A glutamate on a helix of D-aminoacyl-tRNA deacylase from Smittium sits at the heart of the site considered here, close to a lysine and neighboring strands. The binder is a nanobody, numbered sequentially along its chain. Structures and binding outcomes alike are computed, and none is measured.

Target sequence: MRGILQKVNYAKVLENESTVLEIKEGVCVFVGISEKDVEKDVEYIAKKILGVRVFDHDSTSWKKSVFDCKKEVLCVPQVELLKEIKVGDQPEIPSPMAKGKAKNLYEKLIEKLSKLYDPTKVFSCEFGAKSDISMSNDGPVTIFLESQKATIIG

Starting nanobody: QVQLQESGGGLVQAGGSLRLSCAASGRTFSIKDMGWFRQAPGKEREFVAAIDWSSGITYDADSVKGRFAISRDNAKNTVYLQMNSLKPEDTAVYYCAAQETGYGRFRPETFDYWGQGTQVTVSS

A model of the two together, with the target as the first chain:
Amino acid sequence: MRGILQKVNYAKVLENESTVLEIKEGVCVFVGISEKDVEKDVEYIAKKILGVRVFDHDSTSWKKSVFDCKKEVLCVPQVELLKEIKVGDQPEIPSPMAKGKAKNLYEKLIEKLSKLYDPTKVFSCEFGAKSDISMSNDGPVTIFLESQKATIIG
Amino acid sequence: QVQLQESGGGLVQAGGSLRLSCAASGRTFSIKDMGWFRQAPGKEREFVAAIDWSSGITYDADSVKGRFAISRDNAKNTVYLQMNSLKPEDTAVYYCAAQETGYGRFRPETFDYWGQGTQVTVSS
């Protein structure tokens, strides 16, 4: 399971022009579900989203997590995180998970975050919906998450 | 097209217990989450507890964790809020609510259907 975690001053979501979500300070995480993902990957990514230290404390940079600061979390399902660029600049997913399975794992990620953290501070876009997202990246700070390789690109 | 009917409110002494009920009728198959909010005089409506209608997974606000428990009876389309170890600060109007989507996890603005509210008063 892959994620792009961004530290934000705010993030806003407009879906189908009829829905607006807004978080204030916190993290916005784009999440891609790969074919090999299982509930163990959900658990790993949920804990990393809440636990990665990207907030300052007492003039020390990157000391506290979103959990420690009691800030908000917005998750966005993003299948494009799995795409590889082929000859002719065509992005393709080499081994896509079935859409129903991917949706189920994504919903389990949101459930896990809501159980581990304050459920009033966990927000999500609808899986498979078109999303119009506006954010203010605070830093900028962008962290890659990957459960099966545990690689952090910083 | 979902109607919610609360019951079970009243006056109770601190340390006591109450059980709230909310019966849902109409197009209940469209519900994603059902739960409870509360509003004290001069305060904003706040989340208390919710249950995912299909999975039965429950969620609690930190202020009530360990004291309140939400449950459901699918045969009766009813949710319950068991409130234990009540404190004077739990005094509020309690609202049953339901939402068809999981967006904005348990913000009042995302809930589509509301009951009329039931008063809970906890005396010291």
């Amino acid at each position: 399971m892959r994620g792009i975690l961004q530290k934000v001053n705010y993030a806003k979501v407009l879906e189908n022009e009829s829905t607006v979500l807004e978080i204030k300070e916190g993290v916005c995480v784009f999440v891609g579900i790969s074919e090999k993902d299982v509930e163990k990957d959900v658990e790993y990514i949920a804990k990393k989203i809440l636990g990665v230290r990207v907030f300052d404390h007492d003039s020390t940079s990157w000391k506290k997590s979103v959990f420690d600061c009691k800030k908000e979390v917005l998750c966005v399902p993003q299948v494009e995180l799995l795409k590889e660029i082929k000859v002719g600049d065509q992005p393709e997913i080499p081994s896509p998970m079935a859409k129903g399975k991917a949706k189920n794992l994504y919903e389990k990620l949101i459930e896990k975050l809501s159980k581990l953290y304050d459920p009033t501070k966990v927000f999500s876009c609808e899986f498979g919906a078109k999303s119009d997202i506006s954010m203010s990246n605070d830093g900028p700070v962008t962290i890659f998450l990957e459960s099966q390789k545990a690689t952090i690109i910083g | 097209q979902v109607q919610l009917q609360e019951s079970g409110g009243g006056l109770v002494q601190a340390g006591g217990s109450l059980r709230l009920s909310c019966a849902a009728s109409g197009r209940t198959f469209s519900i994603k989450d059902m739960g409870w909010f509360r509003q004290a005089p001069g305060k904003e409506r706040e989340f208390v507890a919710a249950i995912d209608w299909s999975s039965g997974i429950t969620y609690d606000a930190d202020s009530v964790k360990g004291r309140f428990a939400i449950s459901r009876d699918n045969a009766k389309n009813t949710v319950y809020l068991q409130m234990n170890s009540l404190k004077p600060e739990d005094t509020a109007v309690y609202y049953c609510a339901a939402q068809e989507t999981g967006y904005g996890r348990f913000r009042p603005e995302t809930f589509d259907y509301w009951g009329q509210g039931t008063q809970v008063t906890v005396s010291s």

Initially, the binder's CDR2 lies against that glutamate, target E111, while CDR3 reaches the strands and adjoining loops. Each candidate is made from, and compared with, the best design so far, called the working design.

The first candidate, Y103→F, alters a CDR3 tyrosine that contacts target L21 and C125 and hydrogen-bonds to E126. The replacement is predicted to destabilize the complex. No reliable binding mode emerges, perhaps because this version of the loop relies on the hydroxyl.

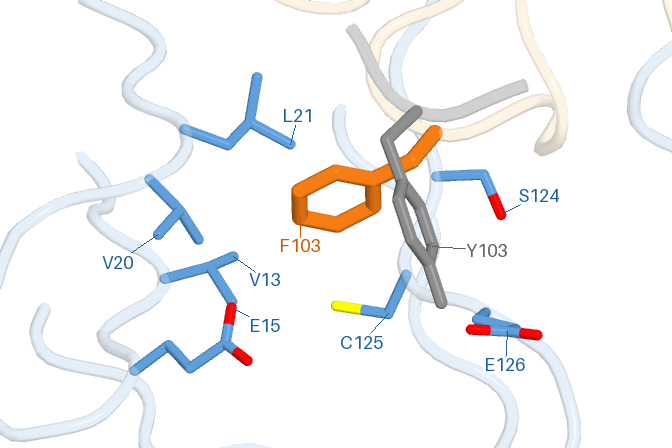
Y103→F near target L21 and E126, with the old side chain gray, the new one orange and target residues blue. These views use one predicted model apiece and draw its polar contacts as dashes; the description keeps to bonds found in a majority of the models.

D52→Y + Y103→I + T110→W changes the same tyrosine, a CDR2 aspartate near the like-charged target E111, and a CDR3 threonine without steady contact. The variant is predicted to perform worse than the working design. Its placement is uncertain, and the three effects cannot be separated.

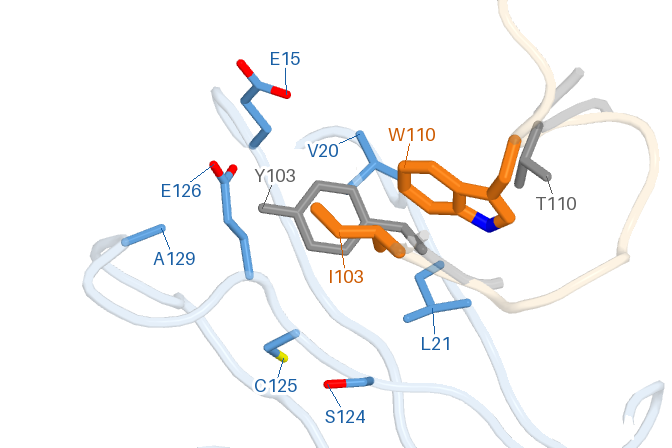
Y103→I and T110→W, with target residues including L21, E126 and A129.

In Y59→W + R105→P + F106→Y, the CDR2 tyrosine rests against target S114 and K115, the CDR3 arginine grazes the region from S114 to F123, and the phenylalanine meets P119. Together these disfavor predicted binding. No dependable pose results; proline could distort CDR3, but its effect is not isolated.

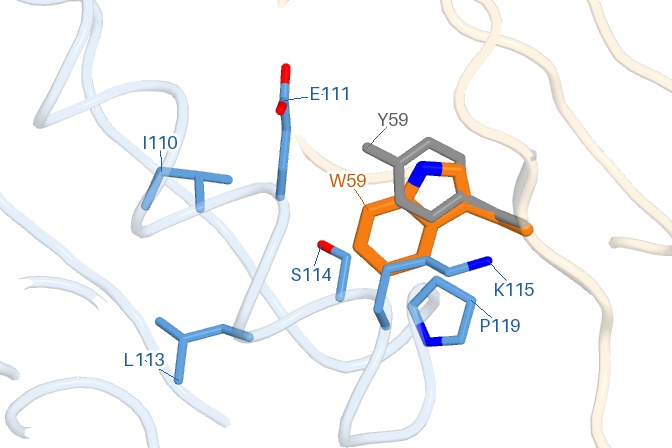
Y59→W overlaid on the earlier pose, near target S114, K115 and P119.

T58→E + G104→Y + R107→F replaces a threonine with a backbone hydrogen bond to target K115, a glycine brushing L21 and F123, and an arginine that pairs with E72 and touches F123. With this set, the binder is expected to underperform the working design. The pose is unresolved, and crowding or the lost charge pair could contribute.

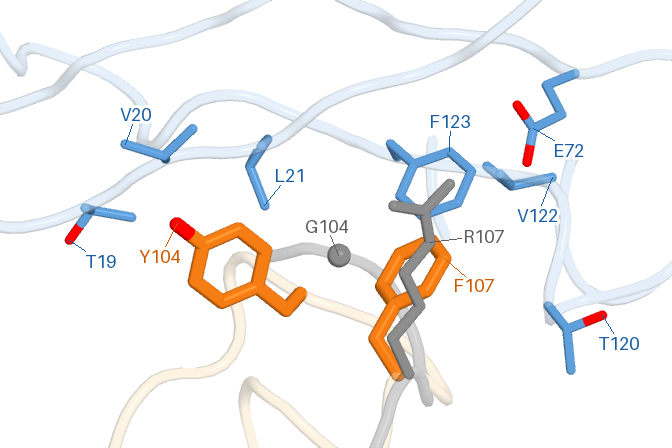
R107→F and G104→Y overlaid on the earlier pose, near target L21, E72 and F123.

D33→E lengthens a CDR1 residue that has no consistent target contact. The computed outcome is a less stable complex. The binder has no well-defined placement, which the contacts do not explain.

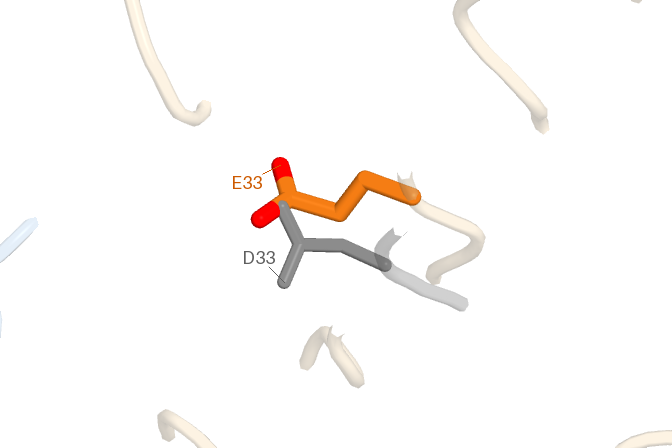
D33→E, with no target residue close enough to be drawn.

I57→V shortens a CDR2 side chain lying against target E111. This variant performs better in the predictions and becomes the working design. Valine keeps the contact, so the smaller branched side chain may simply fit the helix more comfortably.

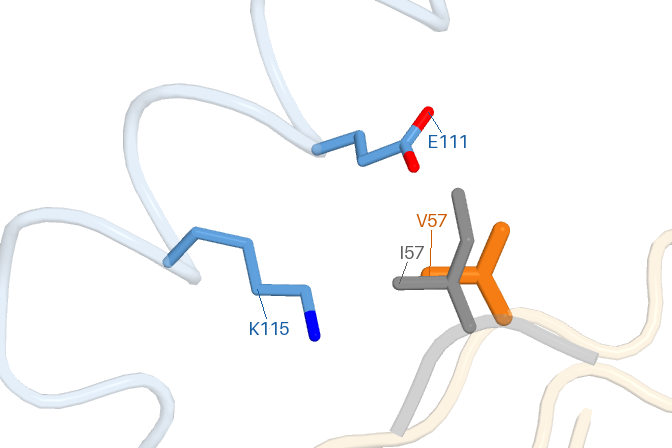
I57→V beside target E111 and K115.

S55→L places leucine at a CDR2 position where serine has no steady partner. It is predicted to disfavor binding. Leucine only skims target E111, while binder V57 gains contact with K115 and binder Y103 with S124. In this setting, the leucine may be too little buried to be useful.

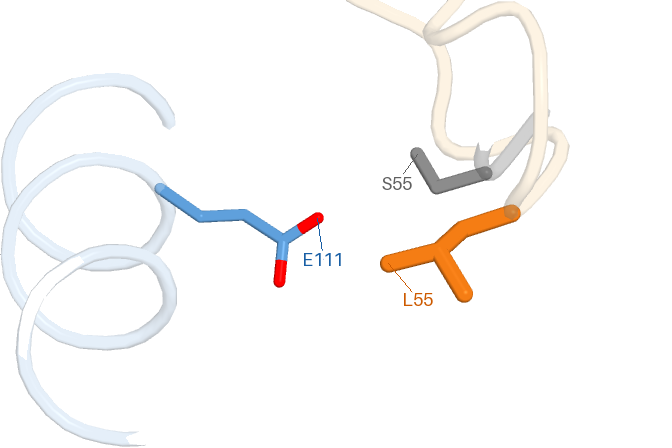
S55→L near target E111.

R107→I removes the CDR3 arginine that forms a salt bridge with target E72 and leans on F123. With it, the binder is expected to fall far behind the working design. No trustworthy pose remains, suggesting that a short hydrophobic side chain cannot substitute for the charge pair.

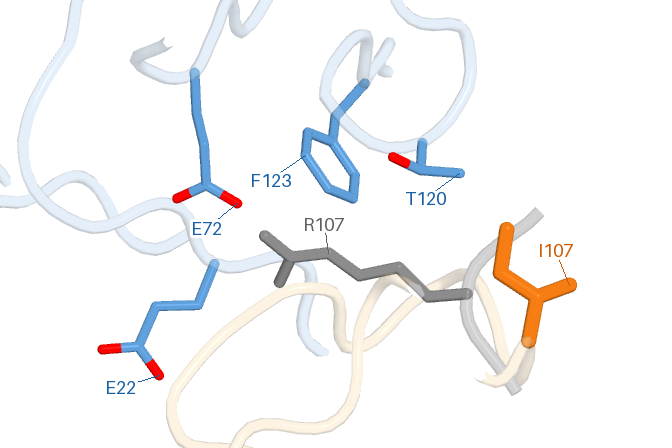
R107→I near target E72, T120 and F123.

Next comes D52→S + G102→W + Y103→K. In the working design, the aspartate has no steady contact and the glycine grazes target S124. The tyrosine hydrogen-bonds to E15, touches V20, C125 and E126, and pairs its backbone with S124. The combination is predicted to stabilize the complex and is carried forward.

Binder S52 now hydrogen-bonds to target E111. Binder W102 lies against E107, I110 and S124 and takes over the backbone pairing, while binder K103 meets L21. Binder K32 gains a salt bridge to target E107, binder S55 and Y59 gain hydrogen bonds to E111, and framework F47 leaves target T120. Removing an acid near E111 and filling space between helix and strand may both help, but credit belongs to the set.

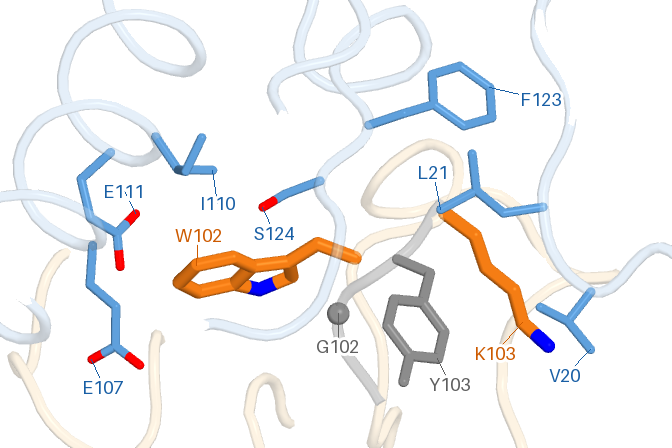
Y103→K and G102→W among target L21, E107, I110 and S124.

W102→Y + R105→G + R107→Y alters that tryptophan and two CDR3 arginines. Binder R105 now pairs with target E111, hydrogen-bonds to S114 and makes backbone bonds to P119, T120 and V122; binder R107 engages E72 and T120. The variant is predicted to perform far worse than the working design. Its pose is undetermined, plausibly reflecting the combined loss of charge pairs and ring surface.

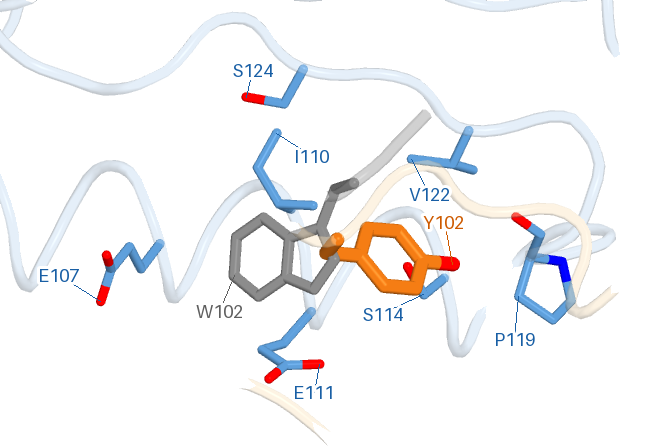
W102→Y overlaid on the earlier pose, near target E107, I110 and S124.

S55→L is tried again, with the serine now hydrogen-bonded to target E111. Here it strongly favors predicted binding and joins the working design. Leucine settles against target E107 and K108, and binder T101 gains contact with T19 and L21. The intervening replacements probably position CDR2 so that leucine can cover the nonpolar stems of those helix side chains.

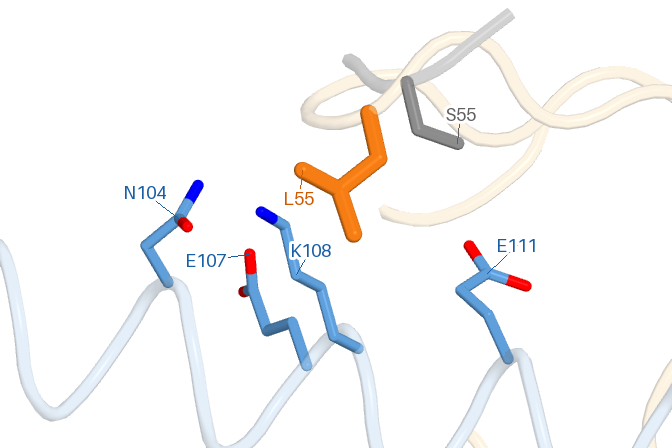
S55→L near target E107, K108 and E111.

V57→K puts a positive charge where valine touches target E111. A binder carrying it is expected to trail the working design by a wide margin. No credible pose appears; the long lysine may fit poorly or be repelled by target K112 and K115.

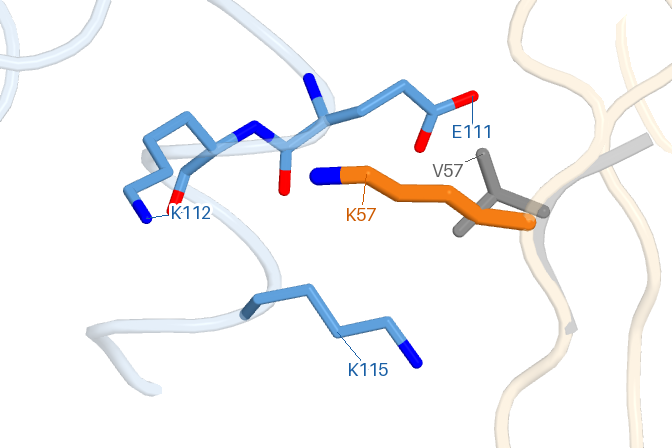
V57→K overlaid on the earlier pose, near target E111, K112 and K115.

K32→R changes a CDR1 lysine that bridges target E107 and E126, close to the like-charged target K103. The modelled complex is greatly destabilized. Arginine retains these interactions, but binder T101 loses target T19 and L21, and binder R107 loses its hydrogen bond to the T120 backbone. The bulkier group may displace the binder.

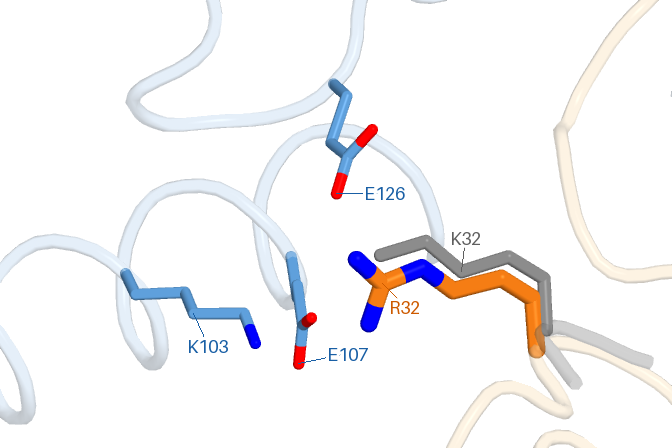
K32→R among target K103, E107 and E126.

W102→F shrinks the ring that contacts target E107, I110 and S124. The variant performs far worse than the working design in the predictions. Phenylalanine keeps E107, I110 and the backbone bond, but no longer nestles against S124. Binder S54 loses its hydrogen bond to E107, and L55 shifts from E107 and K108 to E111. Although binder F47 regains T120 and binder K103 gains a backbone bond to S124, the larger indole appears to seat both loops better.

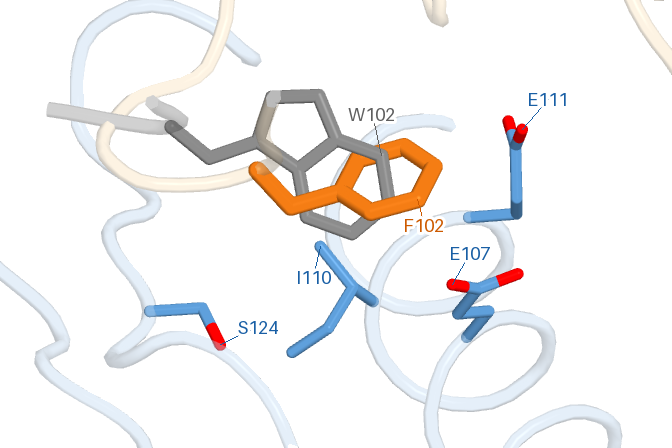
W102→F beside target E107, I110 and S124.

Y59→R replaces the tyrosine that hydrogen-bonds to target E111 and covers S114 and K115. It strongly disfavors computed binding. The binder cannot be placed reliably, possibly because arginine gives up the flat ring and brings positive charge near K115.

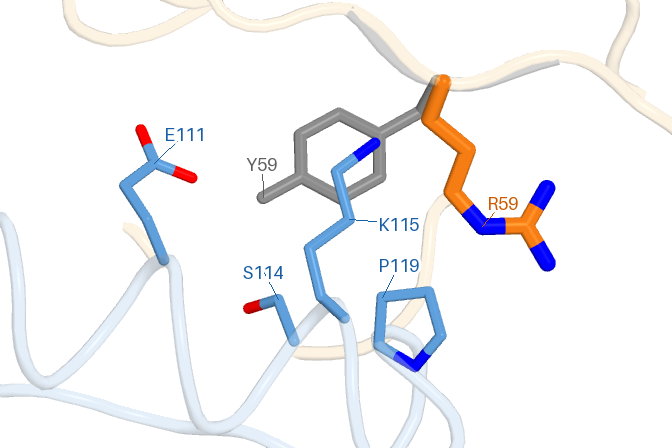
Y59→R overlaid on the earlier pose, near target E111, S114 and K115.

S54→H alters a CDR2 serine hydrogen-bonded to target E107. With histidine, the binder is expected to track the working design closely, and the replacement is not retained. The hydrogen bond persists, suggesting that either polar side chain serves.

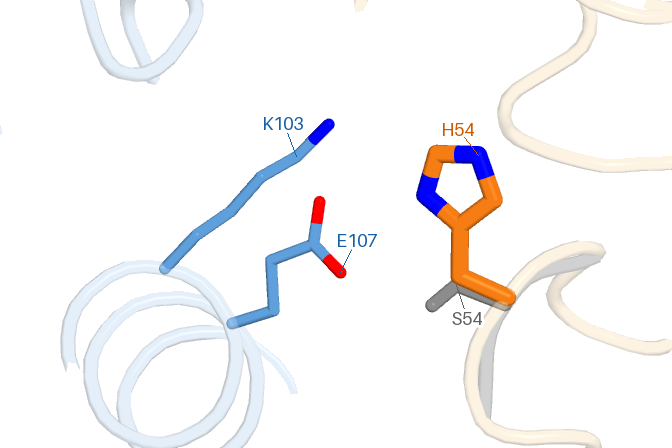
S54→H near target K103 and E107.

The best design overall carries D52→S + S55→L + I57→V + G102→W + Y103→K. It has a confidently modelled interface and is predicted to bind far better than the starting nanobody.

Final nanobody: QVQLQESGGGLVQAGGSLRLSCAASGRTFSIKDMGWFRQAPGKEREFVAAISWSLGVTYDADSVKGRFAISRDNAKNTVYLQMNSLKPEDTAVYYCAAQETWKGRFRPETFDYWGQGTQVTVSS

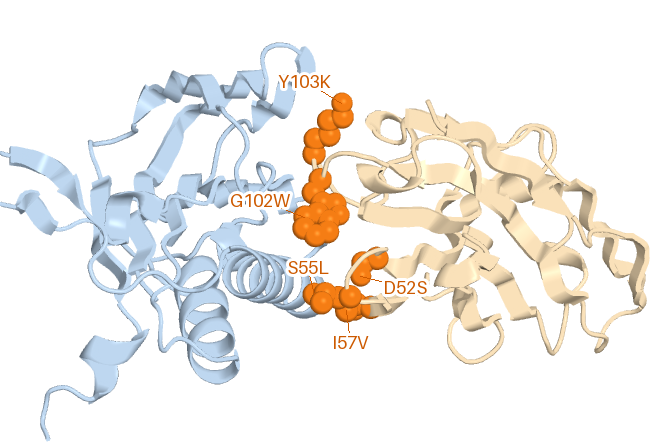
The final complex, with the target pale blue, the binder pale orange and side chains that differ from the start as orange spheres.

For this target, the predictions favor a binder that answers the acidic residues with well-fitted partners: K32 for target E107 and E126, R107 for target E72, and R105 with the hydroxyls of S52 and Y59 for target E111. Binder position 54 accepts serine or histidine beside target E107. Tryptophan is preferred at binder position 102, between helix and strand, and compact valine at 57. Leucine at 55 is favored only in the background containing S52, W102 and K103. CDR3 also pairs its backbone with target P119, T120, V122 and S124.

The predictions argue against a smaller ring at binder position 102, a hydrophobic replacement for R107, arginine at 32, and positive charge at 57 or 59, where the target's glutamate has lysines close by.